# Mutating a minibinder against a DUF2383 protein

The binder covered a mostly helical surface of a DUF2383 domain-containing protein from Bacillota, where isoleucine and methionine side chains lay among polar and charged ones. Every structure and binding outcome here was computed, and nothing was measured.

Target sequence: MNKTNTDCSVEMLNEIYQAASMGVDGSELLINKTEDCDFSDILHEYWNRYNDIKKEAASLLSQKGEVPKGARSGEKAGLWMGVQMNTLKDKTSSHMAEMLIQGCTMGIIKSEKHKKAYQHADQACYRLEDKFLALQKQQIEDMKKFLS

Starting binder: VPPRMSFYELFYLYQAALAAGDDDEAEELLDALEEQTAEEGDETIRRALEVERILFRRRRRRR

Predicted structure:
């Protein structure tokens, strides 16, 4: 019976889809609010990279006969970030960078715990999680350059 | 040994305390997360929590 491996893979992929979806939506929102061209350019880069991960997660779910469910669940899981986005008063690149760094930090923590919790998932799931993890780490370093 | 809260439970409560603006509770939970991570030896999580601590201090300074 391969139910345990399939269940772990589907759960892991839905978590990756959720996280990537939050990255897409957060980037898009801040792109529409920033007046800093350099900051906007790097937000577009991450918007694209999160979309690629989101699409790859959806593709892997489709291969297992599943439809992504992360967008609805991800909204509840990102309560603190959602509140910050909805009440954004300080539109400086420094403040937006702080918000993004915290989101990336939370994502890194979740990714590491996913790898330990889902020990029987398909290798493609772990490779995608590592890709997302690397993206989060790079975004933190890029965003640190905008802190004042 | 008080093994009642997993890392996931502490992390969830930390996020909730941040959302509620309860900085004292959030700091206690961050301390606990850091202590548990140090005991477990997870270097990637430890480094992520260092970044979180930096942001936590910046946010508290603004208040």
């Amino acid at each position: 019976m391969n139910k345990t491996n399939t269940d772990c893979s589907v759960e892991m992929l839905n978590e990756i889809y959720q996280a990537a979806s939050m990255g897409v939506d957060g980037s898009e929102l801040l792109i529409n609010k920033t007046e800093d061209c350099d900051f906007s350019d790097i937000l577009h880069e991450y918007w694209n990279r999160y979309n690629d991960i989101k699409k790859e997660a959806a593709s892997l779910l489709s291969q297992k006969g599943e439809v992504p469910k992360g967008a609805r669940s991800g909204e509840k899981a990102g309560l603190w970030m959602g509140v910050q986005m909805n009440t954004l008063k300080d539109k400086t690149s420094s403040h937006m960078a702080e918000m993004l760094i915290q989101g990336c930090t939370m994502g890194i923590i979740k990714s590491e715990k996913h790898k330990k919790a889902y020990q029987h998932a398909d290798q493609a799931c772990y490779r995608l999680e590592d890709k997302f993890l690397a993206l989060q780490k790079q975004q933190i370093e890029d965003m640190k350059k905008f802190l004042s | 040994v008080p093994p009642r809260m997993s890392f996931y439970e502490l992390f969830y409560l930390y996020q909730a305390a941040l959302a509620a603006g309860d900085d004292d509770e959030a700091e206690e939970l961050l301390d606990a997360l850091e202590e548990q991570t140090a005991e477990e030896g997870d270097e990637t999580i430890r480094r992520a929590l260092e970044v979180e601590r930096i942001l936590f201090r910046r946010r508290r300074r603004r208040r």

The 63-residue minibinder faced the target mainly with helices 1 and 3. Each step compared one binder mutation with the parent sequence, the best design up to that point.

## Step 1: Y14K

Y14, in helix 1, only grazed target Q102. The Y14K variant was predicted to bind about as well as the parent sequence, which was retained. The lysine found no steady partner, and the pose shifted: binder Y8 and F11 gained contacts, while binder E52 lost its hydrogen bond to target Q102.

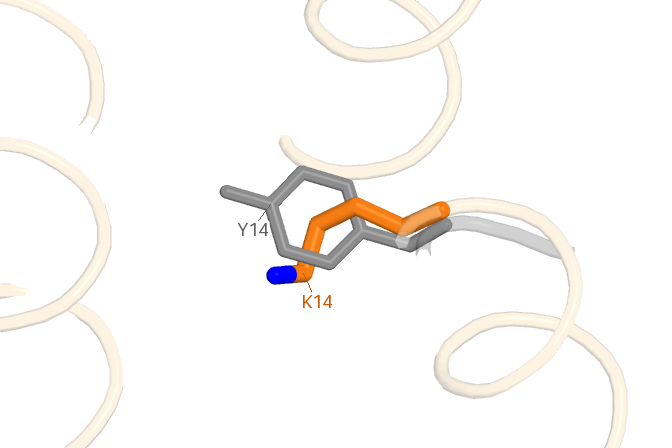
Y14K, with the old side chain in gray and the new one in orange; target residues, blue in the close-ups, are too distant to appear here. The close-ups each come from a single predicted structure, whose polar contacts are dashed; some don't hold up in repeat predictions, and the text doesn't count them.

## Step 2: A48W

A48, in helix 3, rested against target I108. Following A48W, predicted binding was far weaker, and the mutation was dropped. The binder could no longer be placed reliably, probably because the indole ring did not fit where a methyl group had.

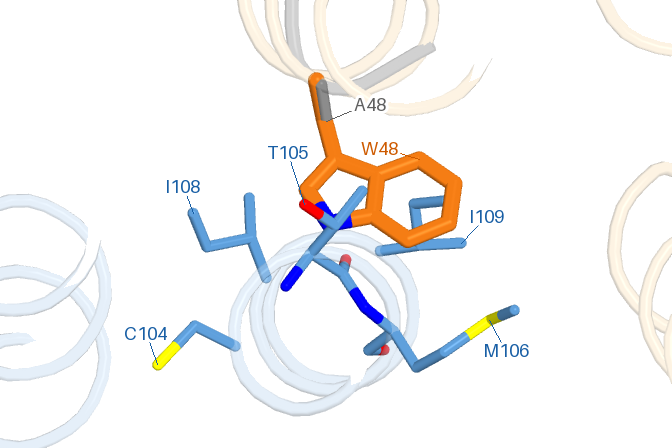
A48W with target T105, I108 and I109.

## Step 3: L49Q

L49, in helix 3, brushed target I109. With L49Q, computed affinity decreased sharply, so leucine stayed. No dependable pose emerged. So light a contact hardly explained the loss, though leucine may have supported the binder's own core.

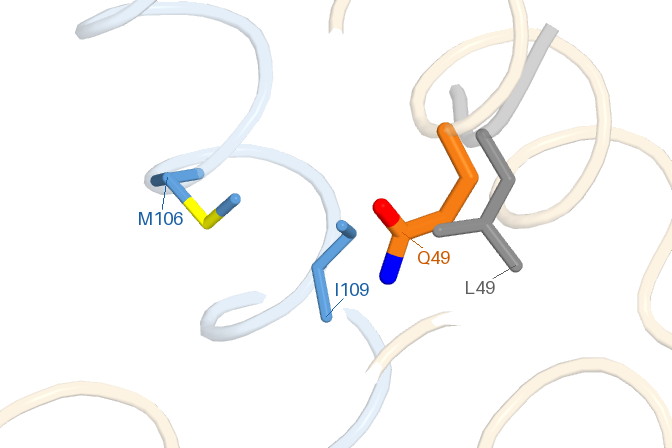
L49Q with target M106 and I109.

## Step 4: A48L

A48, next to target I108, was changed to leucine. Modelled binding dropped steeply, and alanine was kept. The pose was again uncertain. Leucine and tryptophan are both hydrophobic, which suggested that size was the problem.

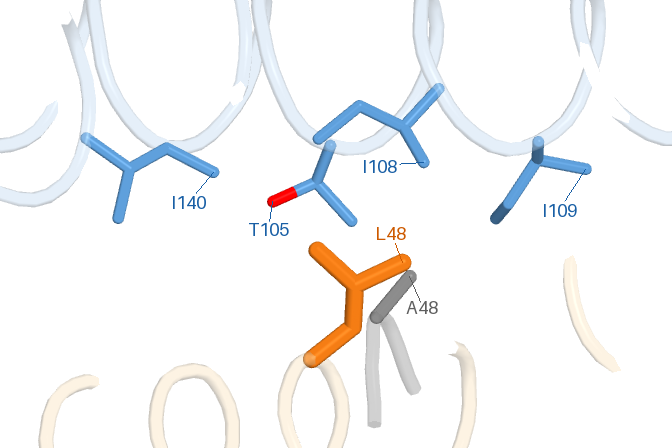
A48L with target T105, I108, I109 and I140.

## Step 5: R58L

R58, late in helix 3, lay along target E98 and formed a salt bridge with it. Swapped into the parent sequence, R58L impaired predicted binding and was discarded. Leucine made no lasting target contact, presumably lacking the reach and charge to engage the glutamate.

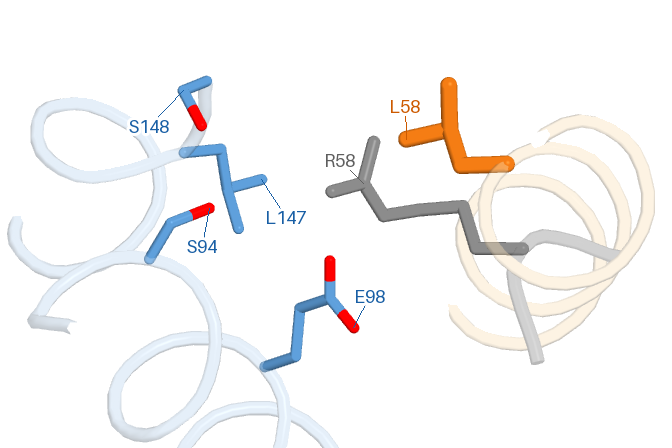
R58L with target S94, E98, L147 and S148.

## Step 6: A19R

A19, in helix 1, had marginal contact with target W80. The A19R variant was expected to bind about as tightly as the parent sequence and was not adopted. Arginine found no stable partner, and probably had room to face the solvent.

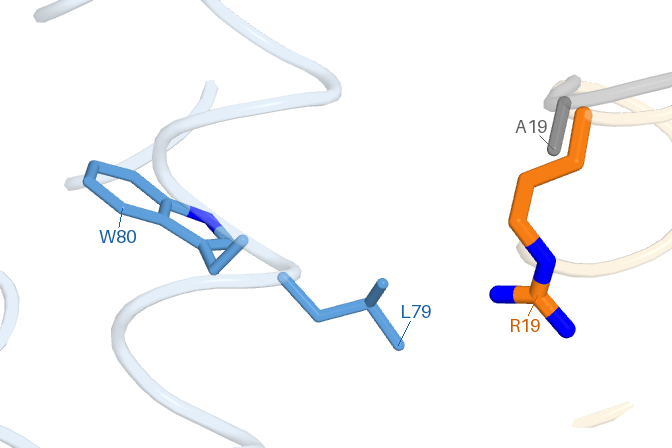
A19R with target L79 and W80.

## Step 7: E52R

E52, in helix 3, sat against target Q102 and hydrogen-bonded to it. Following E52R, the binder was predicted to bind much less tightly, so glutamate remained. Its placement became unreliable. A long, positive side chain may have been hard to accommodate in the middle of the interface.

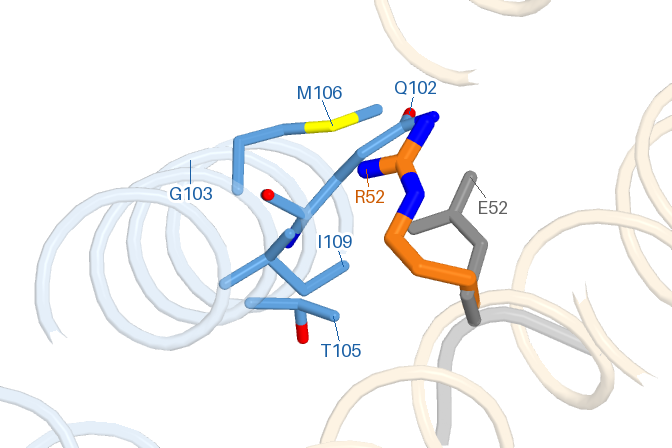
E52R with target Q102, T105 and M106.

## Step 8: V51Y

V51, in helix 3, lightly touched target I101, T105 and I140. With V51Y, predicted affinity decreased, and valine was retained. The variant had no trustworthy pose, perhaps because the ring overfilled the space among these residues.

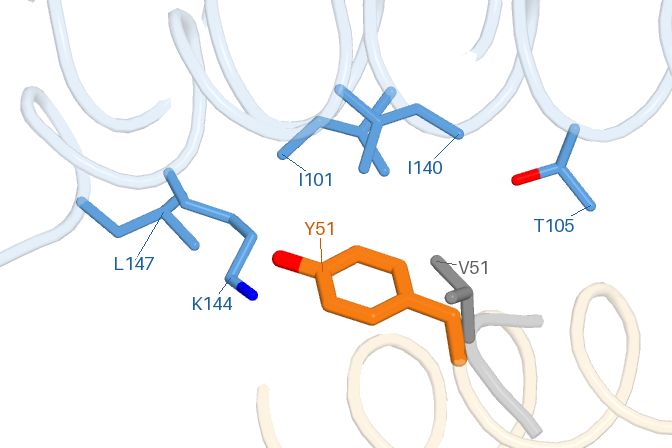
V51Y with target I101, T105 and I140.

## Step 9: F11K

F11, in helix 1, lay against target M106 and I109. When F11K was tried, modelled binding fell heavily, and it was set aside. No clear pose was found. Lysine probably brought a charge onto a nonpolar patch while removing the ring that had covered it.

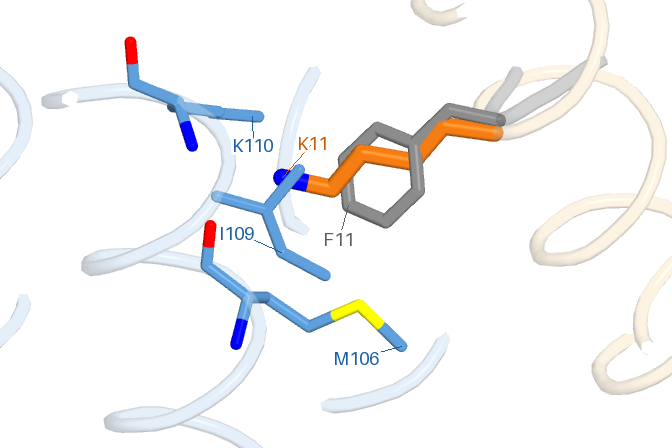
F11K with target M106, I109 and K110.

## Step 10: R58N

R58, the salt-bridge partner of target E98, became asparagine. The change weakened predicted binding and was not kept. The pose was uncertain. Neither a polar nor a nonpolar neutral residue had replaced arginine, pointing to a need for its charge, length or both.

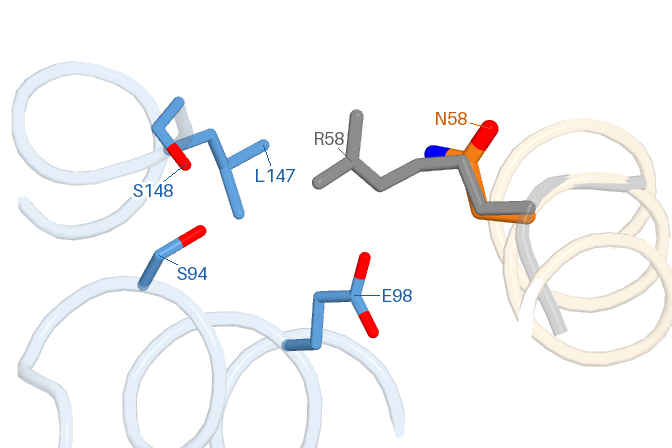
R58N with target S94, E98, L147 and S148.

## Step 11: Y8L

Y8, in helix 1, leaned on target K113. The Y8L variant was predicted to bind about as well as the parent sequence, so tyrosine stayed. Leucine kept the contact, which apparently did not require an aromatic ring.

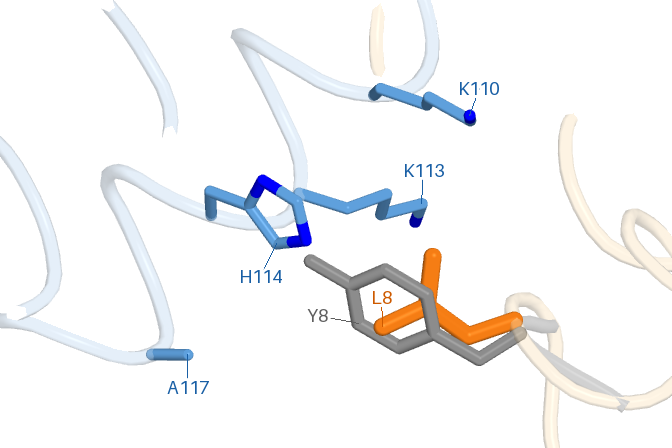
Y8L with target K110, K113 and H114.

## Step 12: E52P

E52, hydrogen-bonded to target Q102, was replaced by proline. Afterwards the binder was expected to bind less tightly, and the mutation was dropped. It could not be positioned with confidence. Proline lacks a backbone NH and probably distorted helix 3.

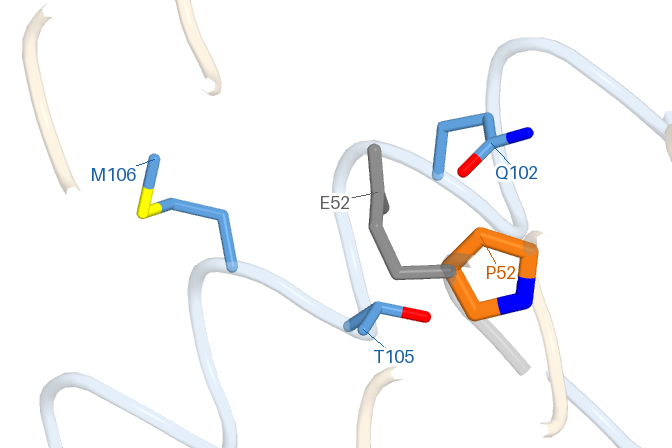
E52P with target Q102, T105 and M106.

## Step 13: Q15N

Q15, in helix 1, hydrogen-bonded to the backbone of target A77 and touched target M106. With Q15N, computed affinity stayed about level, and the parent sequence stood. The shorter amide only skimmed both residues, suggesting that the hydrogen bond contributed little.

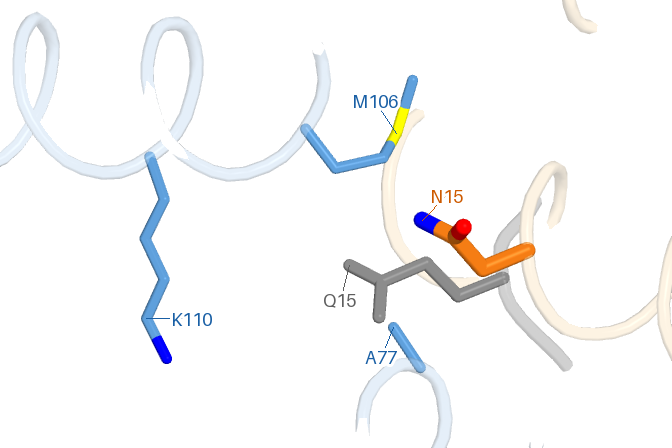
Q15N with target A77, M106 and K110.

## Step 14: T44N

T44, early in helix 3, rested against target E112. When T44N was tried, modelled binding rose greatly, and the variant became the parent sequence. Asparagine hydrogen-bonded to target E112 and K137. Its amide can both donate and accept, which probably suited this oppositely charged pair.

Elsewhere, binder Y8 gained contact with target A77 and M106, and binder F11 with target Q102. Binder F7 left target K113, and binder E52 lost its hydrogen bond to target Q102.

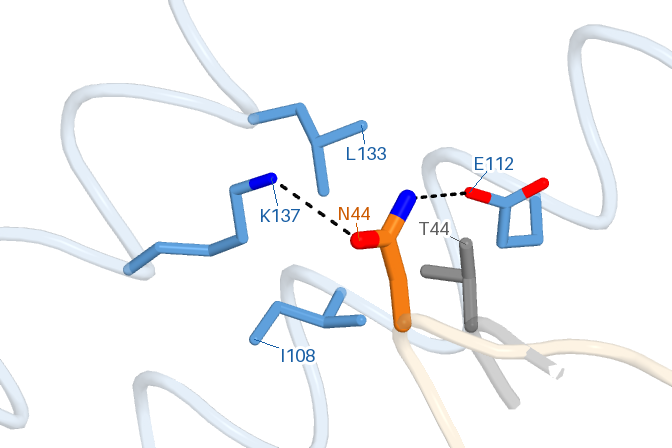
T44N with target I108, E112 and K137.

## Step 15: F11W

F11 now lay against target Q102, T105, M106 and I109. Swapped into the new parent sequence, F11W impaired predicted binding and was discarded. Tryptophan kept these contacts except Q102, while binder Y8 and Y12 lost contacts with the target loop at K76 and A77. The larger ring may have displaced helix 1.

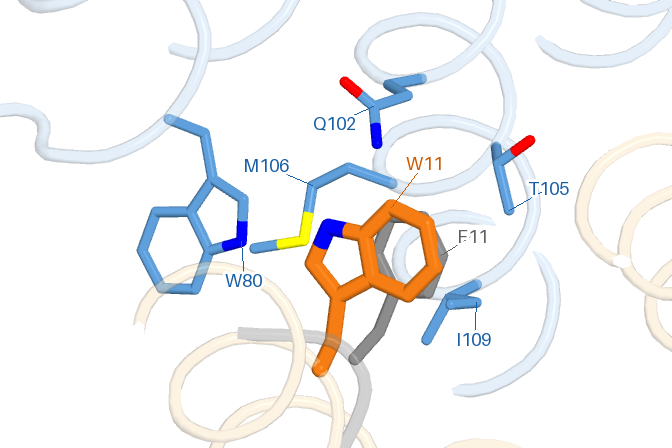
F11W with target Q102, T105, M106 and I109.

## Step 16: Y12T

Y12, in helix 1, lay against target K76 and A77. The Y12T variant was expected to bind about as well as the parent sequence and was not carried forward. Threonine only brushed target M106, and binder R59 lost a salt bridge to target E98. Neither that bridge nor the loop contacts seemed essential.

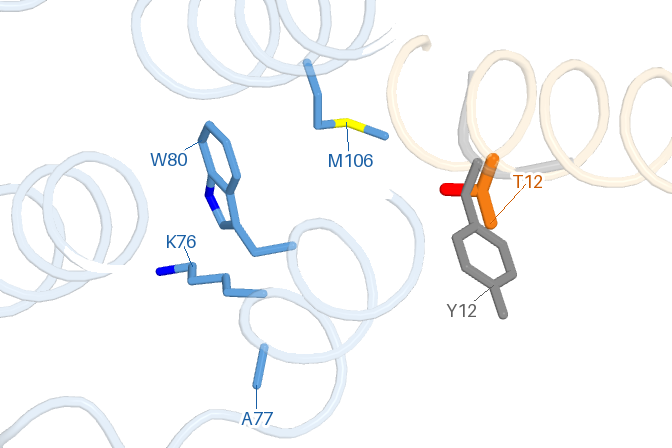
Y12T with target K76, A77 and M106.

## Step 17: F11Y

F11, spanning target Q102, T105, M106 and I109, became tyrosine. Following this mutation, predicted binding was far weaker, so phenylalanine stayed. Tyrosine kept only M106 and I109, and binder Y8 moved from target A77 and M106 to target K113. The hydroxyl may have been costly to bury or too large for the site.

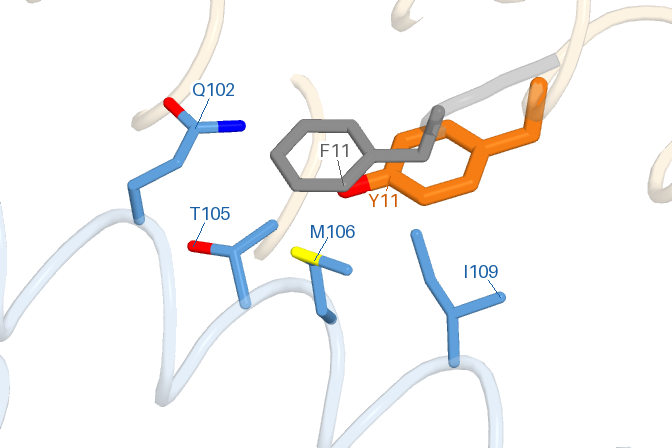
F11Y with target Q102, T105, M106 and I109.

## Step 18: E52I

In the current parent sequence, E52 touched target Q102 and T105 and hydrogen-bonded to T105. With E52I, predicted affinity increased, and the mutation was carried forward. Isoleucine kept both contacts without the hydrogen bond, and binder R59 lost its salt bridge to target E98. Given the arginine and proline results, the site seemed to favor an uncharged side chain that left the helix intact.

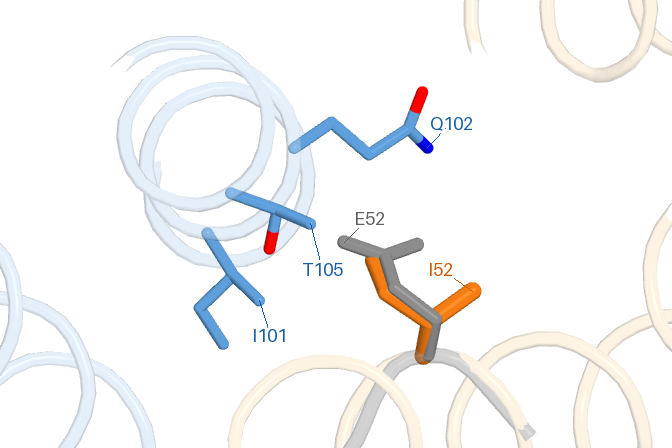
E52I with target I101, Q102 and T105.

## Step 19: R62K

R62, at the end of helix 3, formed a salt bridge with target E98. When R62K was tried, modelled binding held about steady, and arginine was retained. Lysine scarcely reached the glutamate, so this bridge appeared less important than that of binder R58.

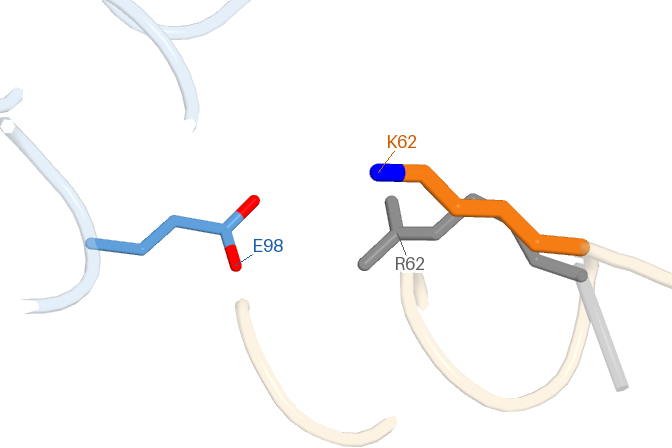
R62K with target E98.

## What this target wants from a binder

The best design carried T44N and E52I. It was predicted to bind far better than the starting binder, with a confidently modelled interface.

Final binder: VPPRMSFYELFYLYQAALAAGDDDEAEELLDALEEQTAEEGDENIRRALEVIRILFRRRRRRR

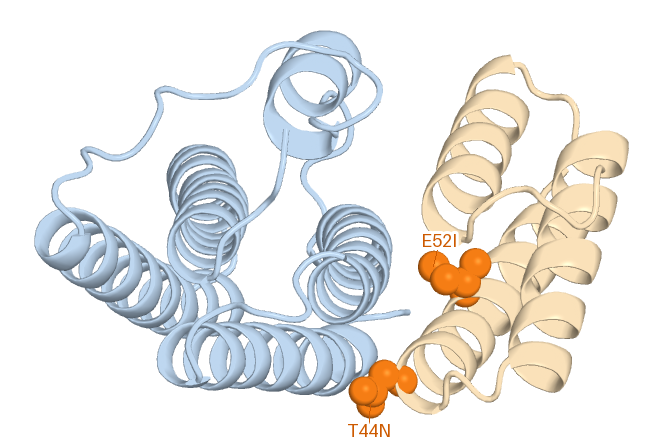
The final complex, with the target in pale blue, the binder in pale orange and the mutated side chains as orange spheres.

The predictions favored a close, nonpolar fit at the center. Binder F11 covered target Q102, T105, M106 and I109, and binder I52 met target Q102 and T105. Small binder residues suited the neighboring sites: A48 against target T105, and V51 against target I101, I140 and K144. Binder I45 and L55 extended this surface but were never varied.

Toward the ends of helix 3, the predictions favored matched polar groups. Binder N44 linked target E112 and K137, while binder R58 paired with target E98 and hydrogen-bonded to the backbone of target S148. Binder positions 8, 12, 14, 15, 19 and 62 each tolerated the one substitution tried.

The predictions argued against lysine, tyrosine or tryptophan at binder position 11, added bulk at 48 or 51, glutamine at 49, arginine or proline at 52, and shorter neutral residues at 58.